Side-chain replacements in a nanobody against a plasmid stabilization system family protein

The surface to be covered on our target, a plasmid stabilization system family protein, is mostly helical, with a strand and loop near the amino terminus alongside. It mixes hydrophobic side chains with charges of both signs. The binder is a nanobody, whose three variable loops, CDR1, CDR2 and CDR3, sit on a conserved framework. None of these binders has been made or tested, so all structures and outcomes are computed predictions.

Target sequence: MSKNNFCLTVQAEQDIKDIWLYIAKGNPKAAEKIANLFEQAFLKLAANPDIGSKREDLTDKPVRFWLVYSYYIIYNPKTKPLQILRVISSYRDIKNNYL

Starting binder sequence: EVQLVESGGGVVQPGGSLRLSCAASGFTISNYWLYWYRQAAGIERELIAAILTEETRVYVDSVKGRFTISRDNSENTMYLQMNSLRAEDTGLYYCATRRVSPRIWSPSYWGQGTLVTVSS

A model of the two together, with the target as the first chain:
């Protein structure tokens, strides 16, 4: 079973850094927990690319959404390795500016 | 081959100081997030300090003002300066890394740990 069937875009990596830093300033243990949850989710999505939601109410791009805690992982299910495009708070307006 | 080797642990009285080192080989630390964790007997490892690639430093409340994380990229080594040590700081201290590369997600690397005992 391959551990490295996914890749992160530059922006997805920056998204994760920003989330981690935001949480870690208040609670470093929680920040590490969320980083581990993201990693586990990336592995799961790479093994099962079609389990995320298309969310056609948000975008017509060929991407899927997977919720981890309060964050959407946005990815392209058709690439190999699986491409993680963004990791964005579910409280943000995702339309238009994040894809 | 990738290795992280901690050193500098030992026995110290309350109020004392220790400096832990974590020497890396097989990779350059400049592109990694660097962490110190500790594990007291019977407890899960807990993150206590981190330093990000842009030199942002983060500490848990219990060590703020007493511990300082740092790195020296030219020596490929990170450090934890521990001052004003208390009995509750006793534990096994681990360094760890996570590569945050834009195109490659690398697994975390861990050292074997170095023991710090604070006792009167």
């Amino acid at each position: 079973m391959s551990k490295n069937n996914f890749c992160l875009t530059v922006q997805a990596e920056q998204d994760i850094k920003d989330i981690w830093l935001y949480i870690a300033k208040g609670n470093p243990k929680a920040a590490e927990k969320i980083a581990n949850l993201f990693e586990q989710a990336f592995l799961k999505l790479a093994a099962n690319p079609d389990i995320g939601s298309k969310r056609e109410d948000l975008t017509d791009k060929p991407v899927r959404f997977w919720l981890v805690y309060s964050y959407y992982i946005i990815y392209n299910p058709k690439t190999k390795p699986l491409q993680i495009l963004r990791v964005i708070s579910s409280y943000r307006d995702i339309k238009n500016n994040y894809l | 081959e990738v290795q992280l080797v901690e050193s500098g642990g030992g026995v110290v009285q309350p109020g004392g100081s220790l400096r832990l080192s974590c020497a890396a080989s097989g990779f350059t630390i400049s592109n990694y997030w660097l962490y110190w964790y500790r594990q007291a007997a019977g407890i899960e490892r807990e993150l206590i300090a981190a330093i990000l690639t842009e030199e942002t430093r983060v500490y848990v409340d219990s060590v703020k003002g007493r511990f300082t994380i740092s790195r020296d990229n030219s020596e490929n080594t990170m450090y934890l300066q521990m001052n004003s040590l208390r009995a509750e700081d006793t534990g096994l201290y681990y360094c760890a890394t996570r590569r945050v590369s834009p195109r490659i997600w690398s697994p975390s690397y861990w050292g074997q740990g170095t023991l710090v005992t604070v006792s009167s």

Numbering is sequential along each chain and follows no antibody scheme. Every replacement is in the binder, and each variant is built on and compared with the current lead, the best design so far. Initially that is the starting binder, which cannot be placed on the target with confidence.

We begin with A50S in CDR2 and W105T in CDR3. Together, these replacements reduce predicted affinity for the target. One adds a hydroxyl to a small nonpolar side chain, and the other trades a large aromatic ring for a short polar group. Lost hydrophobic surface may matter, but neither design has a reliable pose from which to read contacts.

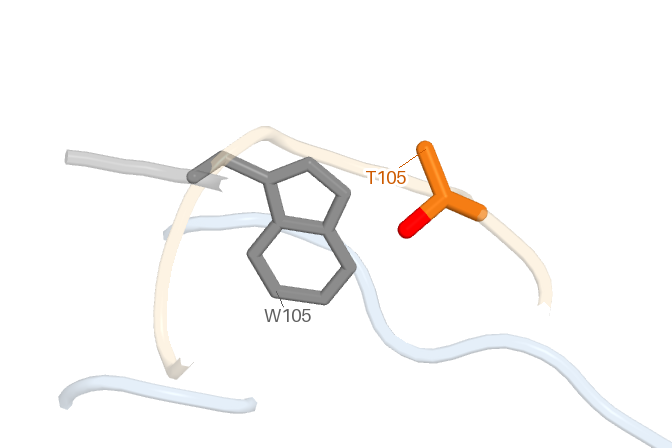
W105T is shown with the old binder laid onto the new pose, the old side chain gray and the new one orange; target residues, blue in close-ups, are too distant to appear here. Here and below, any dashes link polar atoms that lie close in one sampled model; the text counts only contacts that most of the models share.

The next variant carries W105K alone, and it is a predicted regression from the current lead. Lysine puts a flexible, charged chain where CDR3 had a flat ring system. This suggests that tryptophan suits the position better, although the uncertain placement hides what it might touch.

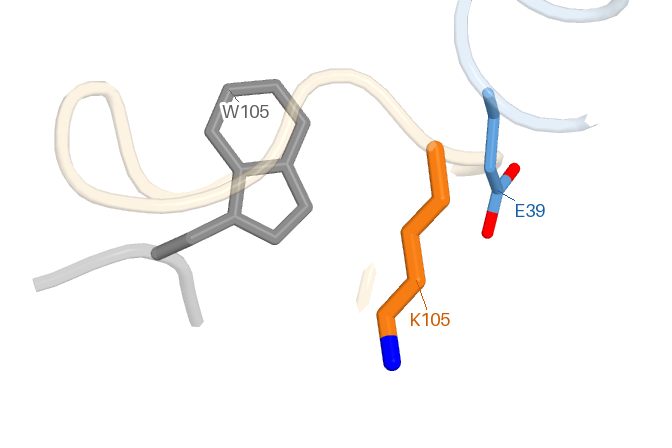
W105K is shown near target E39, with the old binder laid onto the new pose.

The variant with W33Y in CDR1 and P102G in CDR3 loses predicted affinity. Tyrosine offers a smaller aromatic face than tryptophan, while glycine frees a backbone that proline restrains. Either could be costly, and there are no trustworthy contacts to decide between them.

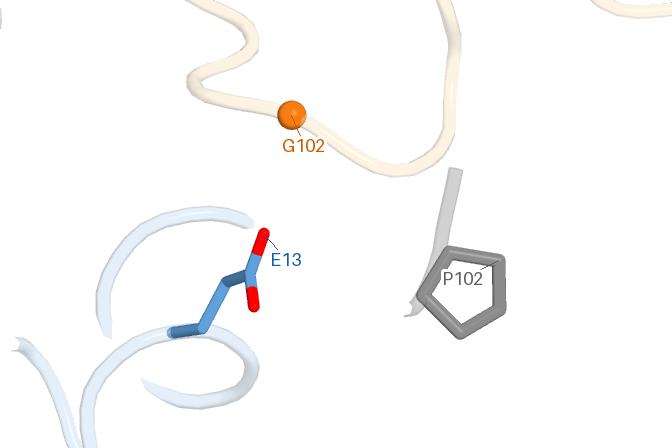
P102G is shown near target E13, with the old binder laid onto the new pose.

Pairing Y35H in CDR1 with R98N in CDR3 reduces computed affinity. Both side chains become shorter, and position 98 gives up its positive charge. That could be unhelpful against a surface bearing acidic residues, but the binding geometry remains unresolved.

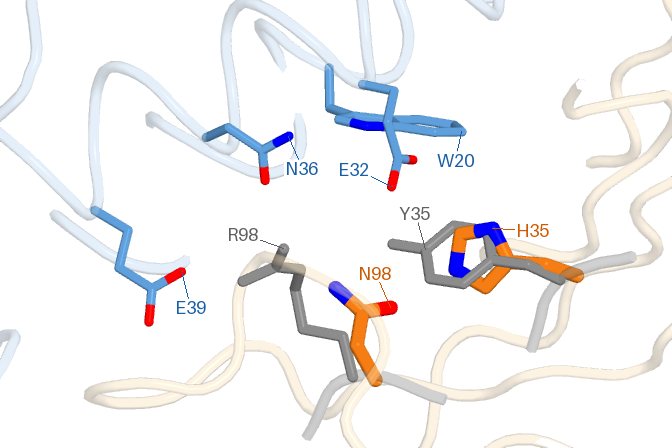
R98N and Y35H are shown with target W20, E32, N36 and E39.

T56M, in CDR2, is a step back from the current lead in modelled binding. A small, branched side chain able to hydrogen bond becomes a longer, nonpolar one. With no dependable pose before or after, contacts cannot explain the result.

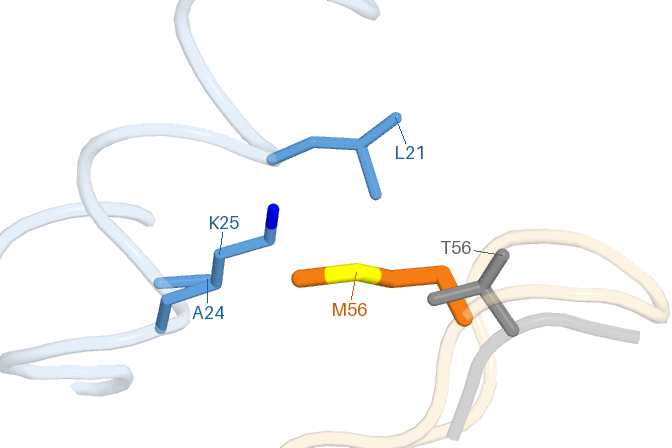
T56M is shown with target L21, A24 and K25.

The variant combining V100K and W105F, both in CDR3, is predicted to lose affinity. It adds a charge at one position and shrinks the aromatic ring at the other. Its placement is again uncertain, and we cannot assign the loss to either replacement. The starting binder remains the current lead.

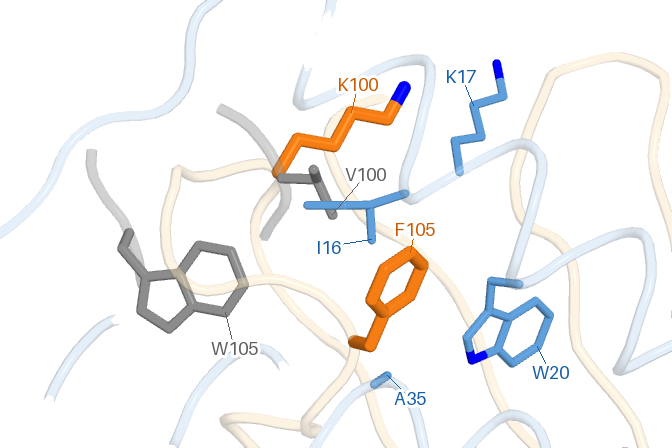
W105F and V100K are shown with target I16, K17, W20 and A35, the old binder laid onto the new pose.

The P107L replacement in CDR3 greatly enhances predicted affinity, and this variant becomes the current lead. The binder now takes a well-defined position on the target, yet L107 only grazes target E39. So little contact hardly explains so large a gain. Proline restricts backbone geometry and lacks an amide hydrogen to donate, so a reasonable inference is that removing it lets CDR3 adopt a shape that fits the surface.

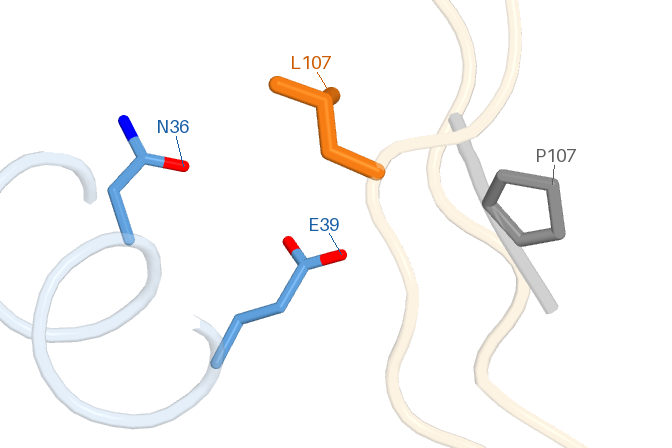
P107L is shown with target N36 and E39.

W105K, now made with L107 in place, is a large predicted regression from the current lead. Before the change, W105 rests against target L8, I16, A35, E39 and F42, a mostly hydrophobic patch. Afterwards the binder has no reliable placement. Although lysine could in principle pair with target E39, it probably cannot replace the ring's broad packing, and burying its charge among nonpolar groups would be expensive.

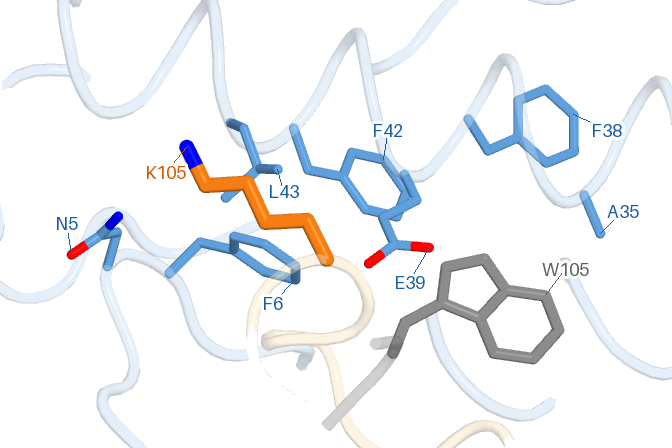
W105K is shown on the earlier design's pose, among target residues including F6, A35, E39 and F42.

The I104Q variant, altered in CDR3, gains predicted affinity and becomes the current lead. Isoleucine makes only glancing contact with target L8, whereas glutamine forms a hydrogen bond to target N4. The likely benefit is that an underused hydrophobic side chain gives way to an amide with a polar partner. Notice that adjacent binder positions, 104 and 105, can favor quite different chemistry.

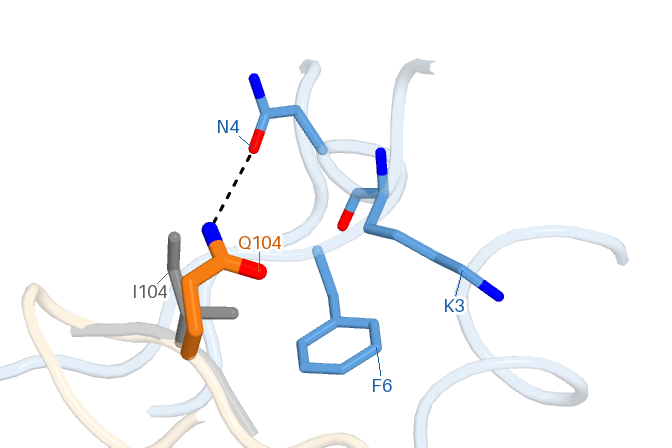
I104Q is shown with target K3, N4 and F6.

Making E54L and V58L together in CDR2 sharply reduces computed affinity. In the current lead, E54 forms a salt bridge with target K17, and V58 lies against target W20 and P28. The variant cannot be placed with confidence. Leucine at 54 cannot supply the charge pair, and leucine at 58 may crowd a space suited to valine, but their separate effects are unknown.

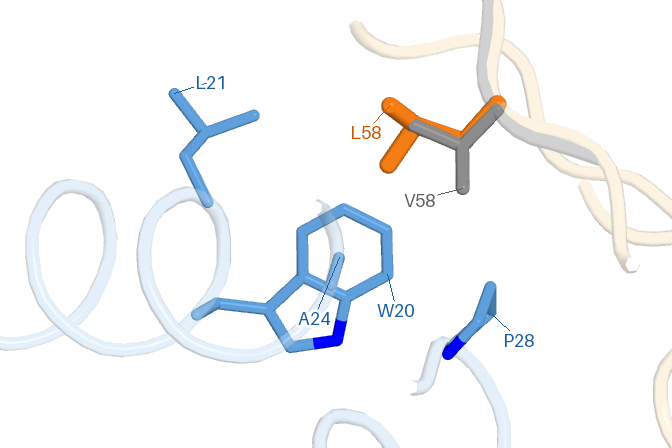
V58L is shown on the earlier design's pose with target W20, L21, A24 and P28.

W33L in CDR1 with R98W in CDR3 falls far behind the current lead in predicted binding. W33 normally lies against target K17 and W20. R98 forms salt bridges with target E32 and E39, hydrogen bonds to target N36 and contacts target A35. No dependable pose survives the replacements. Tryptophan cannot reproduce arginine's charged network, and leucine lacks a broad aromatic face, so either change or both could be responsible.

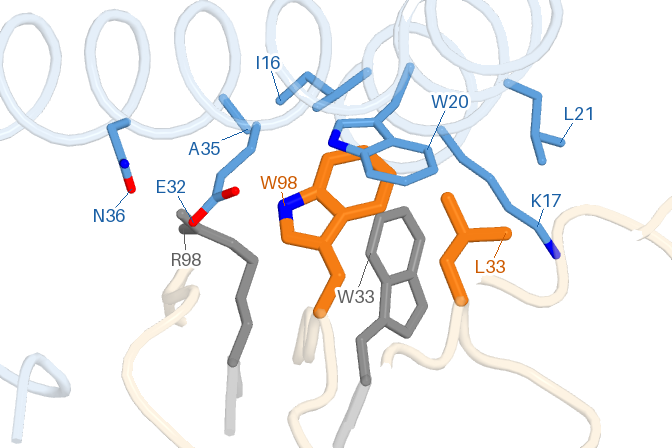
R98W and W33L are shown with target residues including K17, W20, E32, A35 and N36.

The variant with V100A and W105F in CDR3 gains modelled affinity, and both replacements are carried forward. Position 100 only brushes target E13, before and after. F105 keeps the packing against target I16, A35 and F42 and adds target L8, while giving up tryptophan's contact with target E39 and its hydrogen bond to the backbone of target A35. Elsewhere, binder V58 gains contact with target A24, and binder R103 loses its packing against target L8.

The smaller ring may sit more comfortably in the hydrophobic patch, though the pair does not isolate it. Recall that W105F belongs to a losing pair on the starting binder, where both the accompanying replacement and residue 107 differ.

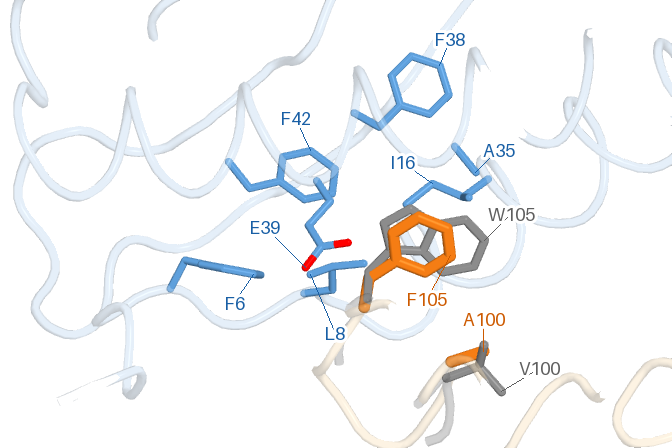
W105F and V100A are shown with target residues including L8, I16, A35, E39 and F42.

Combining E54D in CDR2 with A100V in CDR3 enhances predicted affinity, giving a new current lead with valine restored at 100. The shorter aspartate keeps the salt bridge to target K17 without glutamate's additional packing, and residue 100 still scarcely reaches target E13. Meanwhile, binder F105 gains packing against target E39, and binder S106 gains a hydrogen bond to the same residue. A small shift in how the binder sits may explain the benefit, but neither replacement can take sole credit.

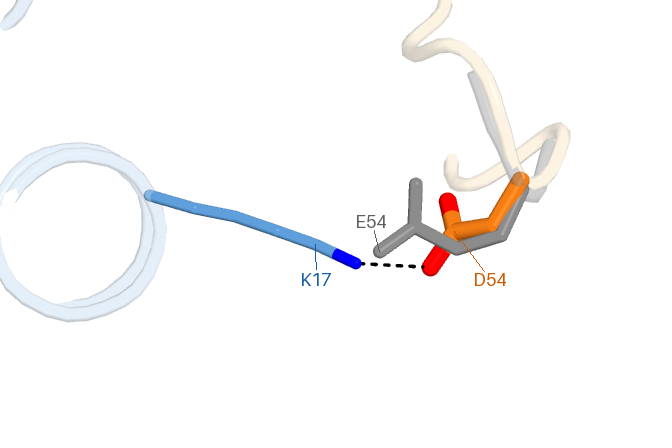
E54D is shown with target K17.

L52V in CDR2 with S106R in CDR3 is a predicted regression from the current lead. Valine retains leucine's contacts with target W20 and L21, and binder T56 now also meets target L21. R106 lies against target E39 and hydrogen bonds to the backbone of target K3, but serine's hydrogen bond to target E39 is gone. That loss, or a looser fit from valine, may outweigh the additions. Placing arginine beside glutamate does not guarantee a salt bridge.

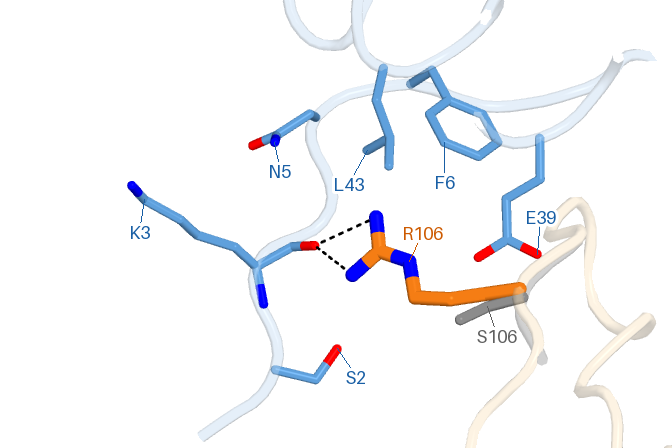
S106R is shown with target residues including K3, F6, E39 and L43.

The variant carrying P102Y and S106R in CDR3 loses a great deal of predicted affinity. Where proline just grazes target E13, Y102 packs against target C7 and uses its backbone to hydrogen bond with target E13 and the backbone of target L8. However, binder R103 loses those same backbone bonds, and binder Q104 loses its bond to target N4. R106 again touches target E39 without serine's hydrogen bond. The loop appears to slip by one residue along the target strand, so the new bonds come at a neighbor's expense.

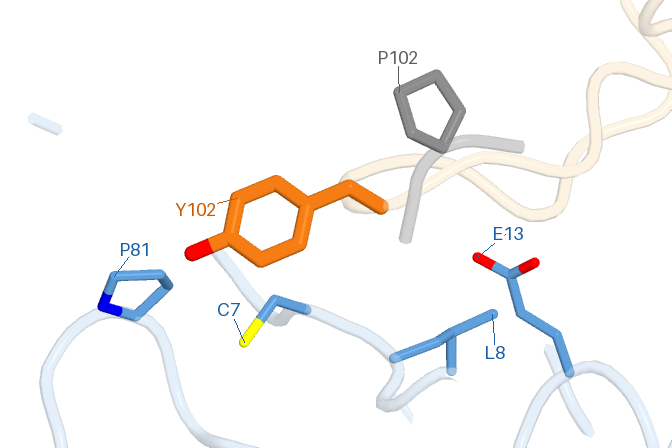
P102Y is shown with target C7, L8, E13 and P81.

The P102G replacement alone reduces computed affinity. Glycine likewise takes over the backbone bonds from binder R103 to target L8 and E13, and the bond from binder Q104 to target N4 again disappears. Added packing of binder F105 against target F6 does not make up the difference. Since residues as unlike as glycine and tyrosine accompany the same shift, proline probably serves to hold the loop in register.

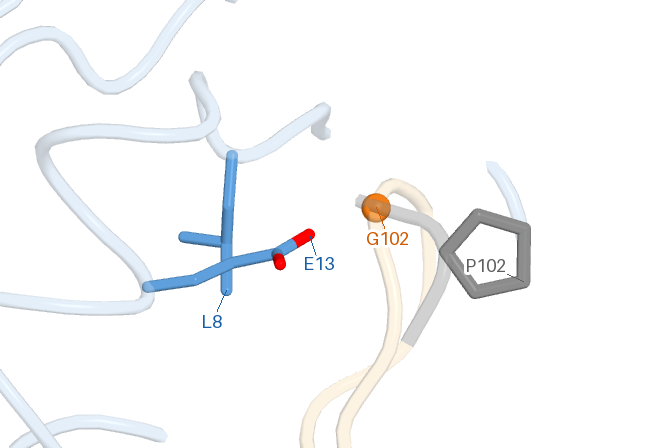
P102G is shown with target L8 and E13.

W33P in CDR1 with F105P in CDR3 is a large setback in predicted binding relative to the current lead. It removes the ring lying against target K17 and W20 and the ring contacting target L8, I16, A35, E39 and F42, and the pose becomes uncertain. Proline covers much less surface and may distort either loop, so packing and backbone effects could both contribute.

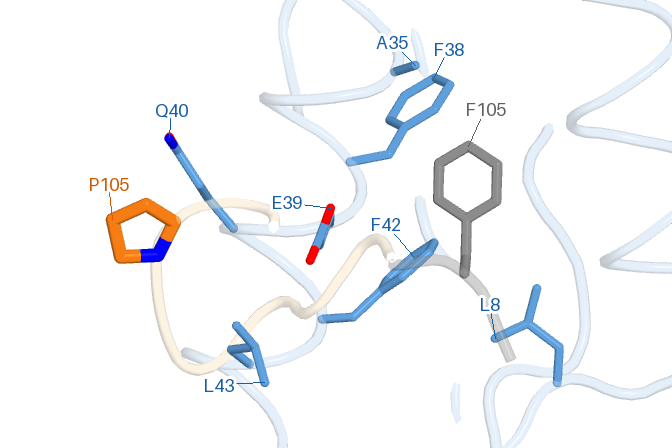
F105P is shown on the earlier design's pose, among target residues including L8, A35, E39 and F42.

The best design overall is therefore the lead reached with E54D and A100V. It differs from the start by E54D, I104Q, W105F and P107L, has a confidently modelled interface, and is predicted to bind far better.

Its sequence is: EVQLVESGGGVVQPGGSLRLSCAASGFTISNYWLYWYRQAAGIERELIAAILTDETRVYVDSVKGRFTISRDNSENTMYLQMNSLRAEDTGLYYCATRRVSPRQFSLSYWGQGTLVTVSS

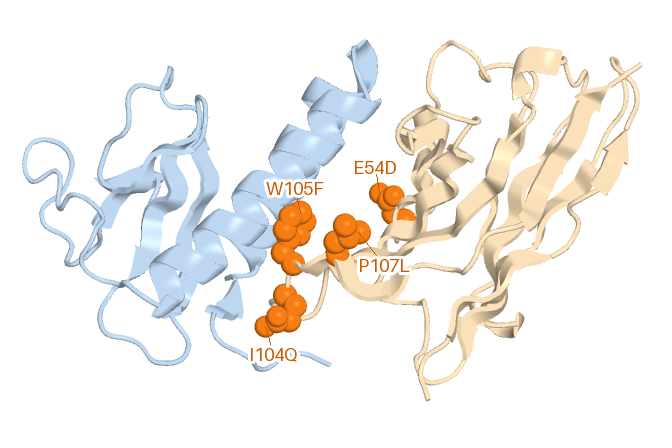
The whole final complex is shown with the target pale blue, the binder pale orange and the side chains that differ from the start as orange spheres.

What does this target want from a binder? In CDR3, the predictions favor an aromatic side chain at 105, phenylalanine in the best design, against target L8, I16, A35 and F42. Polar residues flank it, with Q104 bonding to target N4 and the backbone of target F6, and S106 to target E39. Backbone behavior also seems important. Proline is favored at 102, where it apparently keeps binder R103 paired with the target strand, whereas leucine is favored over proline at 107, whose backbone hydrogen bonds to target E39 in the final model.

Around target W20, the favored design places hydrophobic side chains at binder positions 33, 50, 52 and 58, while its framework residues L47 and V60 cover target P28. It also matches charges, with R98 facing target E32 and E39, D54 facing target K17, and framework E46 facing target K29. Binder Y35 adds a hydrogen bond to target E32. These preferences rest on modelled contacts and, for some, paired replacements, so their individual weights are uncertain.

The predictions argue against lysine at 105, glycine at 102 and, at least in the starting binder, methionine at 56. They also disfavor combinations that strip the rings from 33 or 105, remove the charge at 54 or 98, or put arginine at 106. Above all, they favor keeping CDR3 aligned with the target strand over adding contacts that displace it.